Designing a minibinder against a Thermococcus VapC toxin

A phenylalanine, its ring lying against the binder's first helix, marks this site on a VapC family toxin from a Thermococcus type II toxin-antitoxin system.

Target sequence: MIVVDASVFVDLFFEYDESRTRLAERFFEKVNGVPIFEPELFKIELVSQLVRRMKKDEAILTAESTFKVINFVETGELFELAFLIALETGCKAADSFYIATAKVTDSILVSNDKFQVKSARDFGISAFYLLKGEKVIDDITKLLGGEGMSGMGS

Starting binder sequence: DEIPRKLRPLARVYNLEVGRAIALGGSPEEIEDAIRQFRKLFAVVSKNNPEITPAKFEKVLAERQAKAAQ

Predicted starting complex, target first:
Amino acid sequence: MIVVDASVFVDLFFEYDESRTRLAERFFEKVNGVPIFEPELFKIELVSQLVRRMKKDEAILTAESTFKVINFVETGELFELAFLIALETGCKAADSFYIATAKVTDSILVSNDKFQVKSARDFGISAFYLLKGEKVIDDITKLLGGEGMSGMGS
Amino acid sequence: DEIPRKLRPLARVYNLEVGRAIALGGSPEEIEDAIRQFRKLFAVVSKNNPEITPAKFEKVLAERQAKAAQ
């Protein structure tokens, strides 16, 4: 399973950087059958980014379409673990919820934020910096399809 | 064959919402619900941008699906 930072969805929806959009597209194509999990905080982060770039009525409906394909973990389930992650790694508050979500769902984390990826790895999560390039997508799909043992590698 | 700048993002939302519902083994009801949700978005975008029509969108979507199959 996968946790995906909101910035990857923003790259998918907007074309101000064609290479970033193409990476996001190819990533989602390759993981199309893999369930996505997110913290509830994702909803706020996504909608705030959408209203910067489109009309509010379009932003709400784009967000709702996105939410339909996501399994949300309740904030109360994540809070104590997110606090521990922040304590252990010094990451930002938002980062701690994404990493906590990955931990409780046994998911990998995919992000366009280097420091979020580093913090996740420091906590023992298999995390990938998507903007490194298309080889990262190959590594992700190998990990998701190639694990013969229980649990995600870290 | 230039894809209109506003139509490509809509095609990506369609593929994300409807395409994933199918790929995740969604029931006929779940897939129809995804289509219905997308149509709400399309209606608002079309109202805000009269140059965006169903025919143009269907052409863009078909072209992208054909490229994905290569």

That residue is the target's Phe13, and the binder meets it with Val13 and Leu16. Leu16 also touches the target's Phe9, Leu12, Phe28, Thr66 and Val69, while the binder's second helix runs along the target helix spanning Asp57 to Lys68.

All structures and effects on binding described here come from computation, not experiment. Each variant carries substitutions in the binder and is compared with the incumbent, the best design so far.

1. What follows from methionine in place of both Arg20 and Leu24, in the first helix? Result: The pair is predicted to destabilize the complex. Arg20 hydrogen-bonds to the backbone of the target's Val31, Asn32 and Val34. Met20 stays near Asn32 and Val69 but cannot donate those bonds, and Met24 keeps the target's Gly33 and Pro35 while losing Val34. The missing bonds are a plausible cause, though neither substitution is isolated.

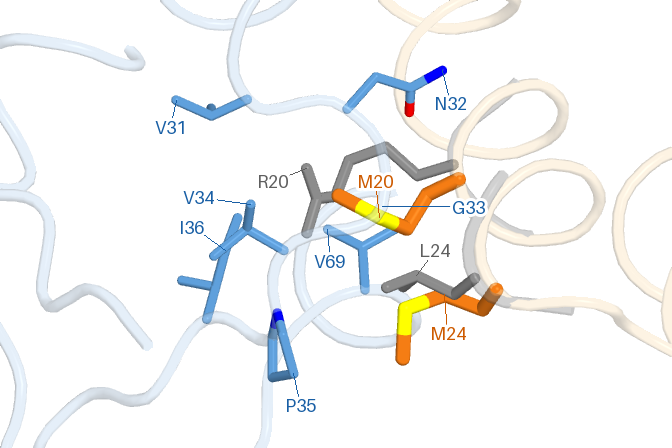
Methionine in place of Arg20 and Leu24 beside target residues Val31 to Ile36, with old side chains gray, new ones orange and the target's residues blue. Each close-up shows one of several predicted models, with close polar atoms joined by dashes; some don't hold up in repeat predictions, and the text doesn't count them.

2. How does glutamine in place of Glu17, in the first helix, fare? Result: It is computed to be unfavorable. The uncharged amide still touches the target's Ser65 but lacks glutamate's hydrogen bond to it. The binder's Leu16 also loses the target's Thr66 and Val69, and its Gln37 stops bonding to the target's Glu64, so the cost may lie beyond position 17.

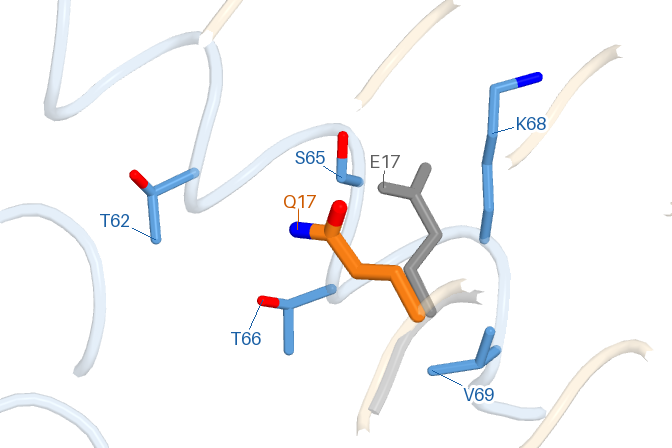
Glutamine in place of Glu17, with the target's Ser65, Thr66 and Val69.

3. What does alanine in place of Leu41, in the second helix, do? Result: The variant is predicted to destabilize the complex. Both side chains touch the target's Leu61, but a methyl group probably covers that hydrophobic neighbor less fully. Contacts also shift along the binder's first helix, where Leu16 loses the target's Leu12 and Thr66.

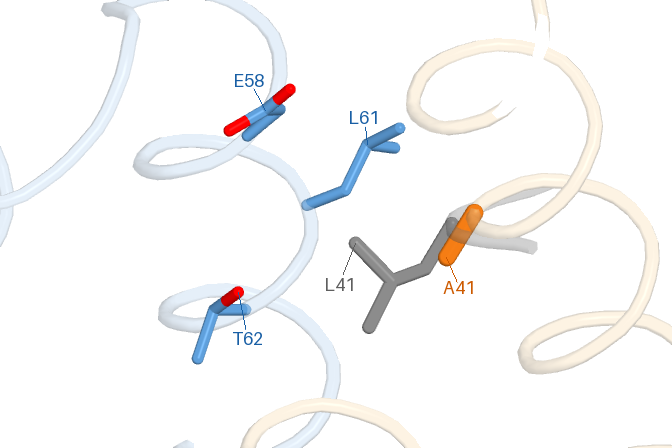
Alanine in place of Leu41, with the target's Glu58, Leu61 and Thr62.

4. What comes of leucine in place of Arg20? Result: This is computed to be strongly unfavorable. The variant has no reliably modelled position on the target, so its contacts cannot be read. Leucine is shorter than arginine and has no side-chain donors, which suggests that reaching the target's backbone carbonyls around Val31 to Val34 matters.

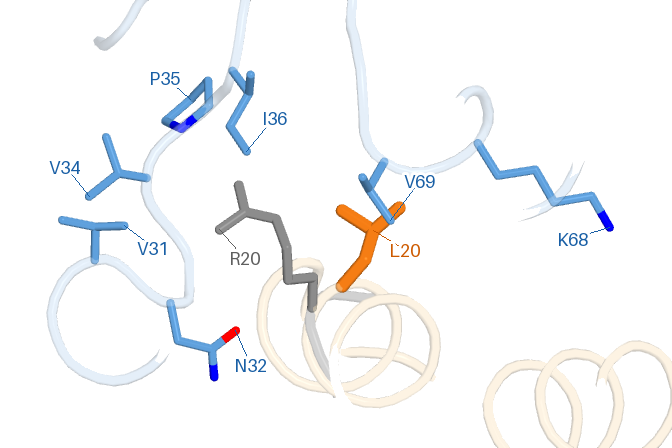
Leucine in place of Arg20, with the target's Val31, Asn32, Val34 and Ile36.

5. How does the complex respond to histidine in place of Leu41? Result: The substitution is predicted to destabilize it greatly. His41 keeps the target's Leu61 and adds a hydrogen bond to Thr62, while the binder's Gln37 loses the target's Lys68. The contacts hardly explain so large a drop, though a polar ring may suit Leu61 poorly.

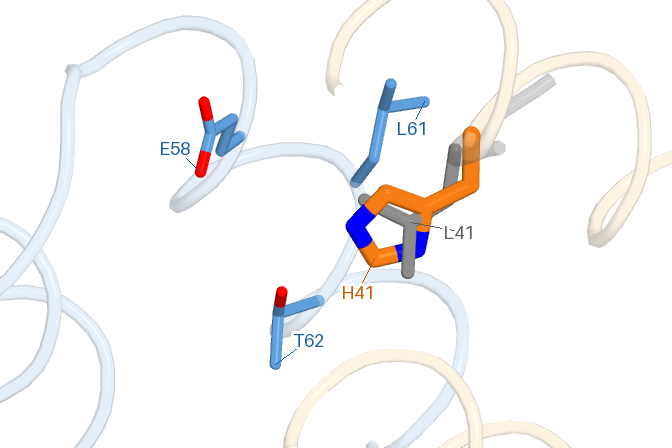
Histidine in place of Leu41, with the target's Leu61 and Thr62.

6. What about leucine in place of Val13, in the first helix? Result: The change is computed to be unfavorable. The longer side chain keeps the target's Phe13 and reaches Thr62 and Ser65. However, the binder's Leu16 loses the target's Thr66, and its Arg64 loses a salt bridge to the target's Glu25. The extra bulk may nudge the binder out of its fit.

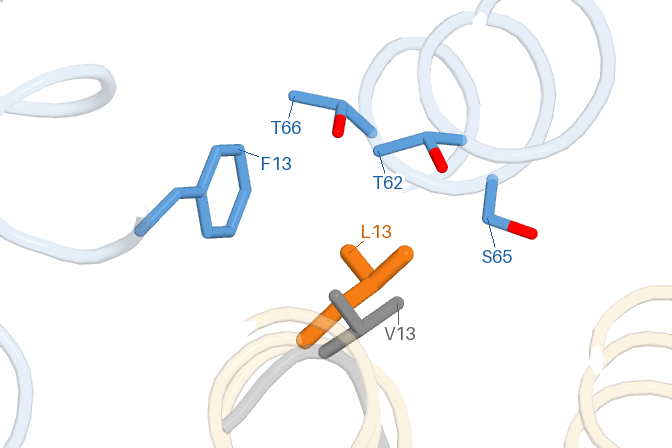
Leucine in place of Val13, with the target's Phe13, Thr62 and Ser65.

7. What is the effect of lysine in place of Arg12, in the first helix? Result: Lysine is predicted to destabilize the complex. It preserves the salt bridges to the target's Glu15 and Glu25 and bonds to the backbone of Leu12, but no longer lies against Glu15 or Thr21. Charge alone seems insufficient, and arginine's broad, flat tip may fill this spot better.

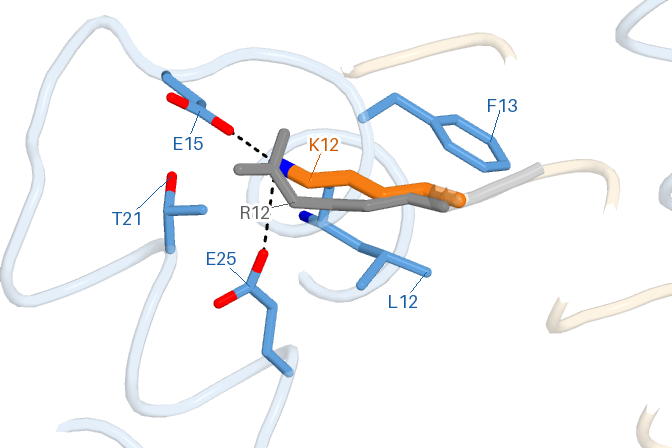
Lysine in place of Arg12, with the target's Leu12, Glu15, Thr21 and Glu25.

8. How does methionine in place of Glu17 compare? Result: It is computed to be unfavorable. Like glutamine, it touches the target's Ser65 without a hydrogen bond, and the binder's Gln37 again lets go of the target's Glu64. Methionine gains no new partner in return.

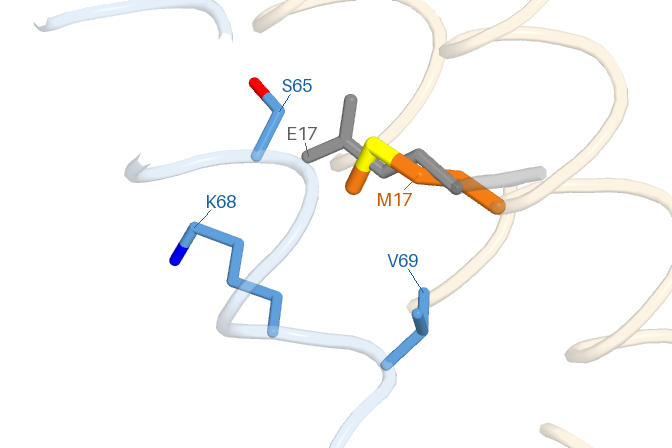
Methionine in place of Glu17, with the target's Ser65, Lys68 and Val69.

9. What happens with glutamate in place of Arg20? Result: The variant is predicted to destabilize the complex severely, and no dependable bound arrangement emerges. A carboxylate cannot donate hydrogen bonds and would probably repel the target's backbone carbonyls that arginine engages.

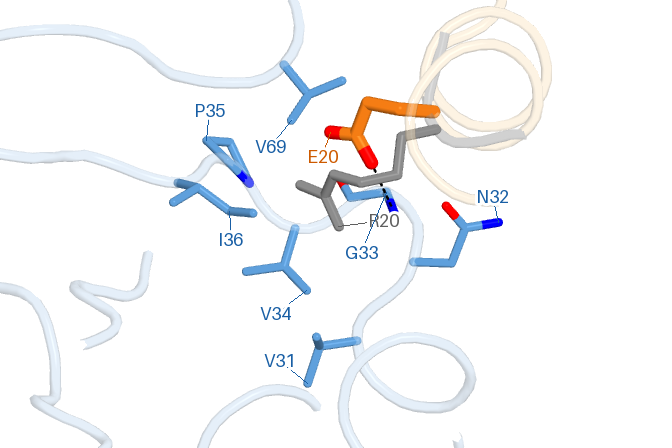
Glutamate in place of Arg20, with target residues Val31 to Ile36.

10. What does tryptophan in place of Arg12 bring? Result: The computed effect is unfavorable. The ring rests against the target's Leu12 and Phe13 and hydrogen-bonds to Glu25, but gives up arginine's salt bridges and, like lysine, its contact with Thr21. This acidic patch appears to prefer arginine's combination of charge and shape.

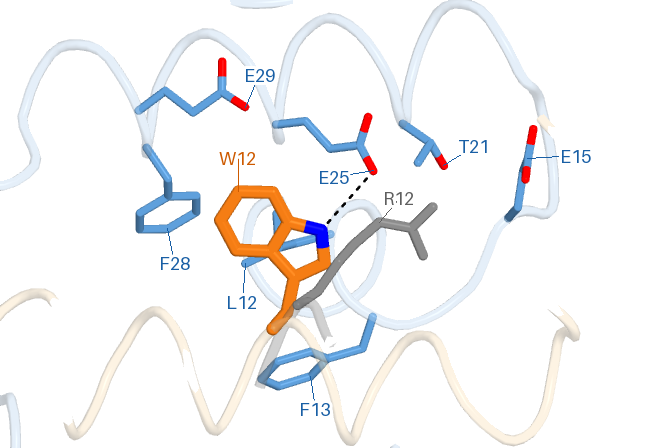
Tryptophan in place of Arg12, with the target's Leu12, Phe13, Glu15 and Glu25.

11. How does glutamine in place of Asn48, in the second helix, perform? Result: It is predicted to destabilize the complex. Asn48 sits against the target's Lys55 and hydrogen-bonds to Asp57 and Glu58, whereas Gln48 only grazes Lys55 and Glu58. The extra methylene probably carries the amide out of bonding position.

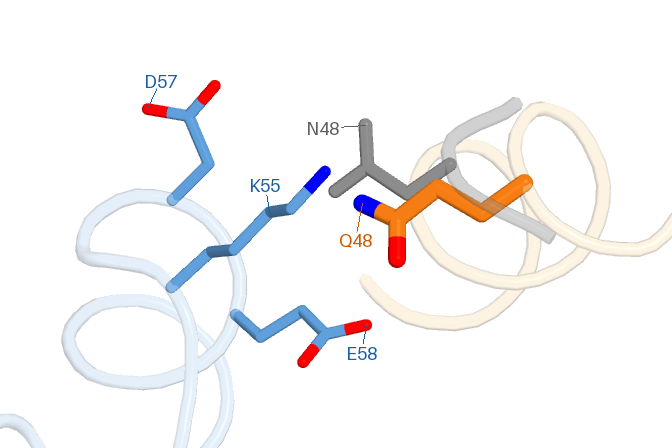
Glutamine in place of Asn48, with the target's Lys55, Asp57 and Glu58.

12. What follows from leucine in place of Arg20 together with tyrosine in place of Val44? Result: The combination is computed to be strongly unfavorable, and its placement on the target is uncertain. Val44, in the second helix, normally meets the target's Asp57, Glu58 and Leu61. Leu20 alone already causes a large predicted loss, so tyrosine's own effect is unknown.

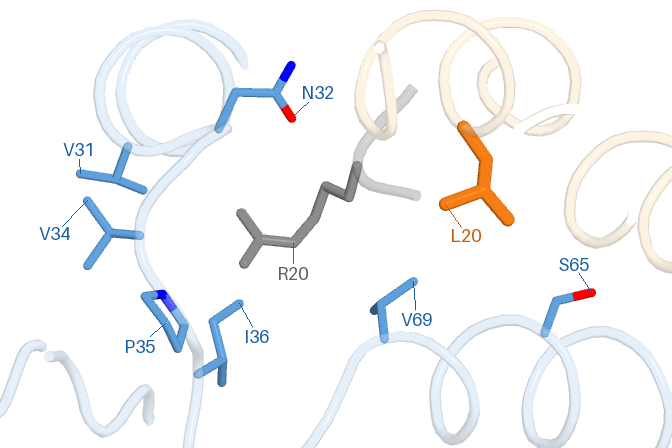
Leucine in place of Arg20, laid onto the earlier design's pose, with the target's Val31, Asn32 and Val34.

13. What comes of methionine in place of Pro4 and glutamine in place of Leu24, both in the first helix? Result: The pair is predicted to stabilize the complex and becomes the incumbent. Neither residue at position 4 touches the target consistently. Gln24 retains the target's Gly33 but drops Val34 and Pro35, while the binder's Leu41 gains the target's Glu58. These contacts do not explain the gain, and neither substitution can take sole credit.

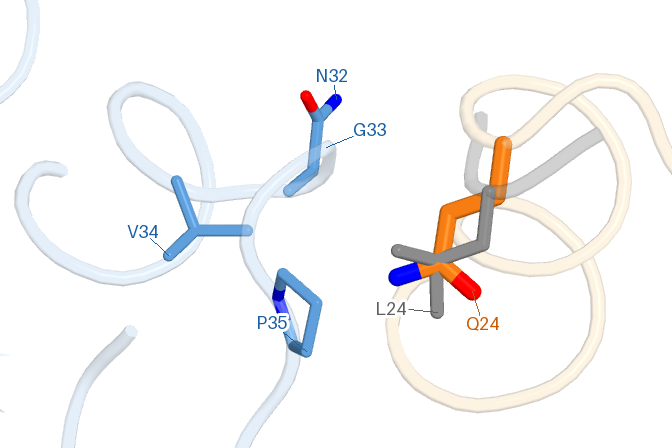
Glutamine in place of Leu24, with the target's Asn32, Gly33, Val34 and Pro35.

14. What does leucine in place of Glu17 do? Result: It is computed to be favorable and is carried forward. Leu17 gives up the hydrogen bond to the target's Ser65 but lies against both Ser65 and Lys68. The binder's Gln37 now bonds to Ser65, and its Gln24 to the backbone of the target's Asn32. Leucine's branched shape may fit where glutamine and methionine do not, although those were tried on an earlier incumbent.

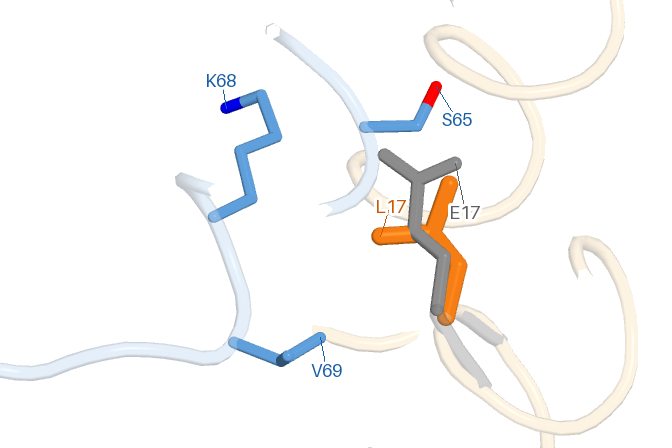
Leucine in place of Glu17, with the target's Ser65, Lys68 and Val69.

15. How does histidine in place of Ala68, in the third helix, fare? Result: The change is computed to be neutral and is not kept. Alanine only brushes the target's Glu29, while histidine rests against it and forms a hydrogen bond. At the interface's edge, that bond may merely replace one with water.

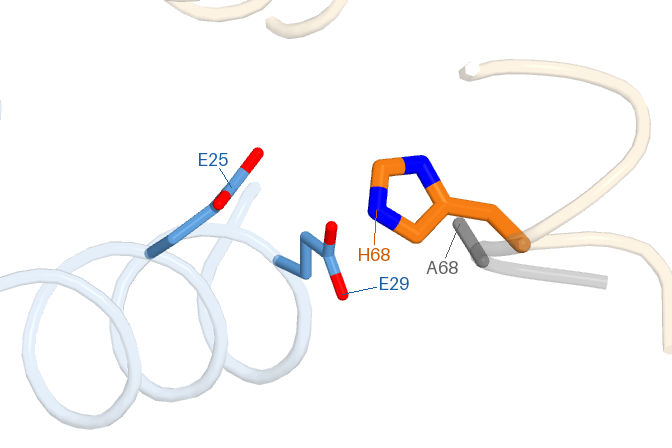
Histidine in place of Ala68, with the target's Glu25 and Glu29.

16. What about glutamine in place of Val45, in the second helix? Result: Predicted stability is essentially unchanged, and the incumbent stays. Either side chain touches the target's Glu58, and the amide adds no hydrogen bond, which suggests a tolerant position.

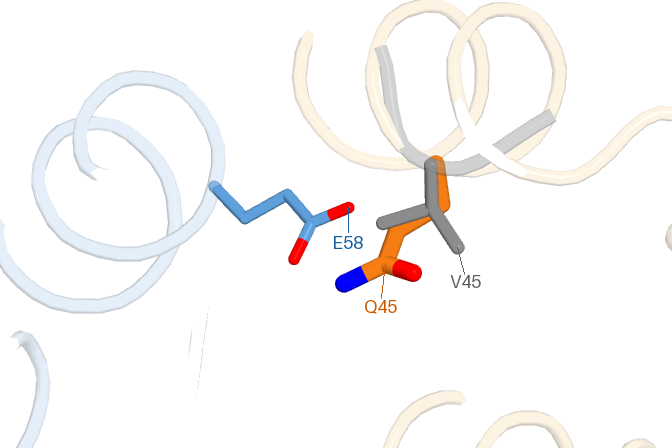
Glutamine in place of Val45, with the target's Glu58.

17. What is the effect of aspartate in place of Asn49, in the loop after the second helix? Result: This is computed to be about neutral, so Asn49 remains. The incumbent's asparagine hydrogen-bonds to the target's Glu58, whereas aspartate makes no lasting contact. That bond apparently contributes little.

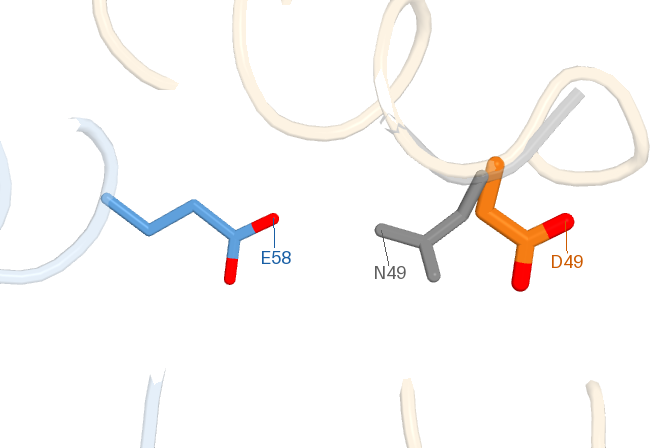
Aspartate in place of Asn49, with the target's Glu58.

18. How does leucine in place of Gln37, in the second helix, compare? Result: It is predicted to leave stability about the same and is not adopted. Leu37 loses the hydrogen bond to the target's Ser65 but lies along Glu64, Ser65 and Lys68. The binder's Asp33 also loses its salt bridge to that lysine. Added nonpolar contact may offset the polar losses.

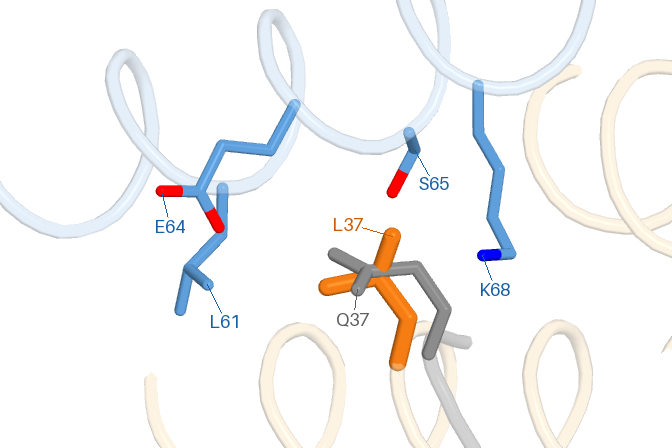
Leucine in place of Gln37, with the target's Glu64, Ser65 and Lys68.

19. What happens with arginine in place of Pro9, in the first helix? Result: The substitution is predicted to stabilize the complex and is kept. Proline only skims the target's Phe13, but arginine stretches across Phe13, Phe14 and Met54, and the binder's Arg12 gains a hydrogen bond to the backbone of Phe13. The long side chain probably covers exposed hydrophobic surface, and removing proline may also ease the helix.

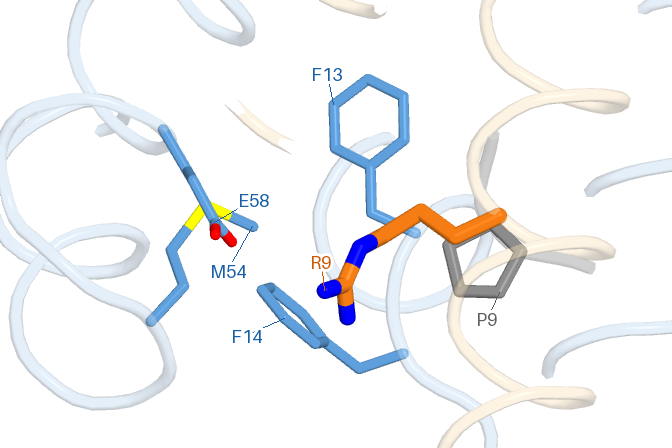
Arginine in place of Pro9, with the target's Phe13, Phe14 and Met54.

This last incumbent is the best design overall. It carries Met4, Arg9, Leu17 and Gln24, has a confidently modelled interface, and is predicted to bind far better than the start.

Final binder sequence: DEIMRKLRRLARVYNLLVGRAIAQGGSPEEIEDAIRQFRKLFAVVSKNNPEITPAKFEKVLAERQAKAAQ

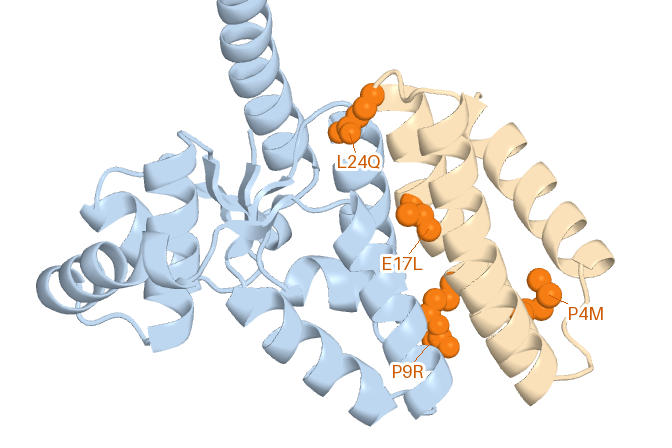
The whole final complex, with the target pale blue, the binder pale orange and the side chains that differ from the start as orange spheres.

The predictions favor arginine at binder position 20, bonding to the target's backbone at Val31 and Val34, and at position 12, beside the target's Glu15 and Glu25. Around the target's Phe13, they favor a long arginine at binder position 9 and a compact valine at 13. The binder's Leu16 occupies the hydrophobic center, though it is never varied. Leucine suits position 17, against the target's Ser65 and Lys68, and position 41, against the target's Leu61. Position 48 prefers asparagine's short amide for the target's Asp57 and Glu58. Met4 and Gln24 are supported only as a pair, and binder positions 37, 45, 49 and 68 tolerate the substitutions tried.

Above all, the predictions argue against leucine or glutamate at binder position 20 and histidine at 41. They also discourage shrinking Leu41, enlarging Val13 or Asn48, using glutamine or methionine at 17, and exchanging Arg12 for lysine or tryptophan.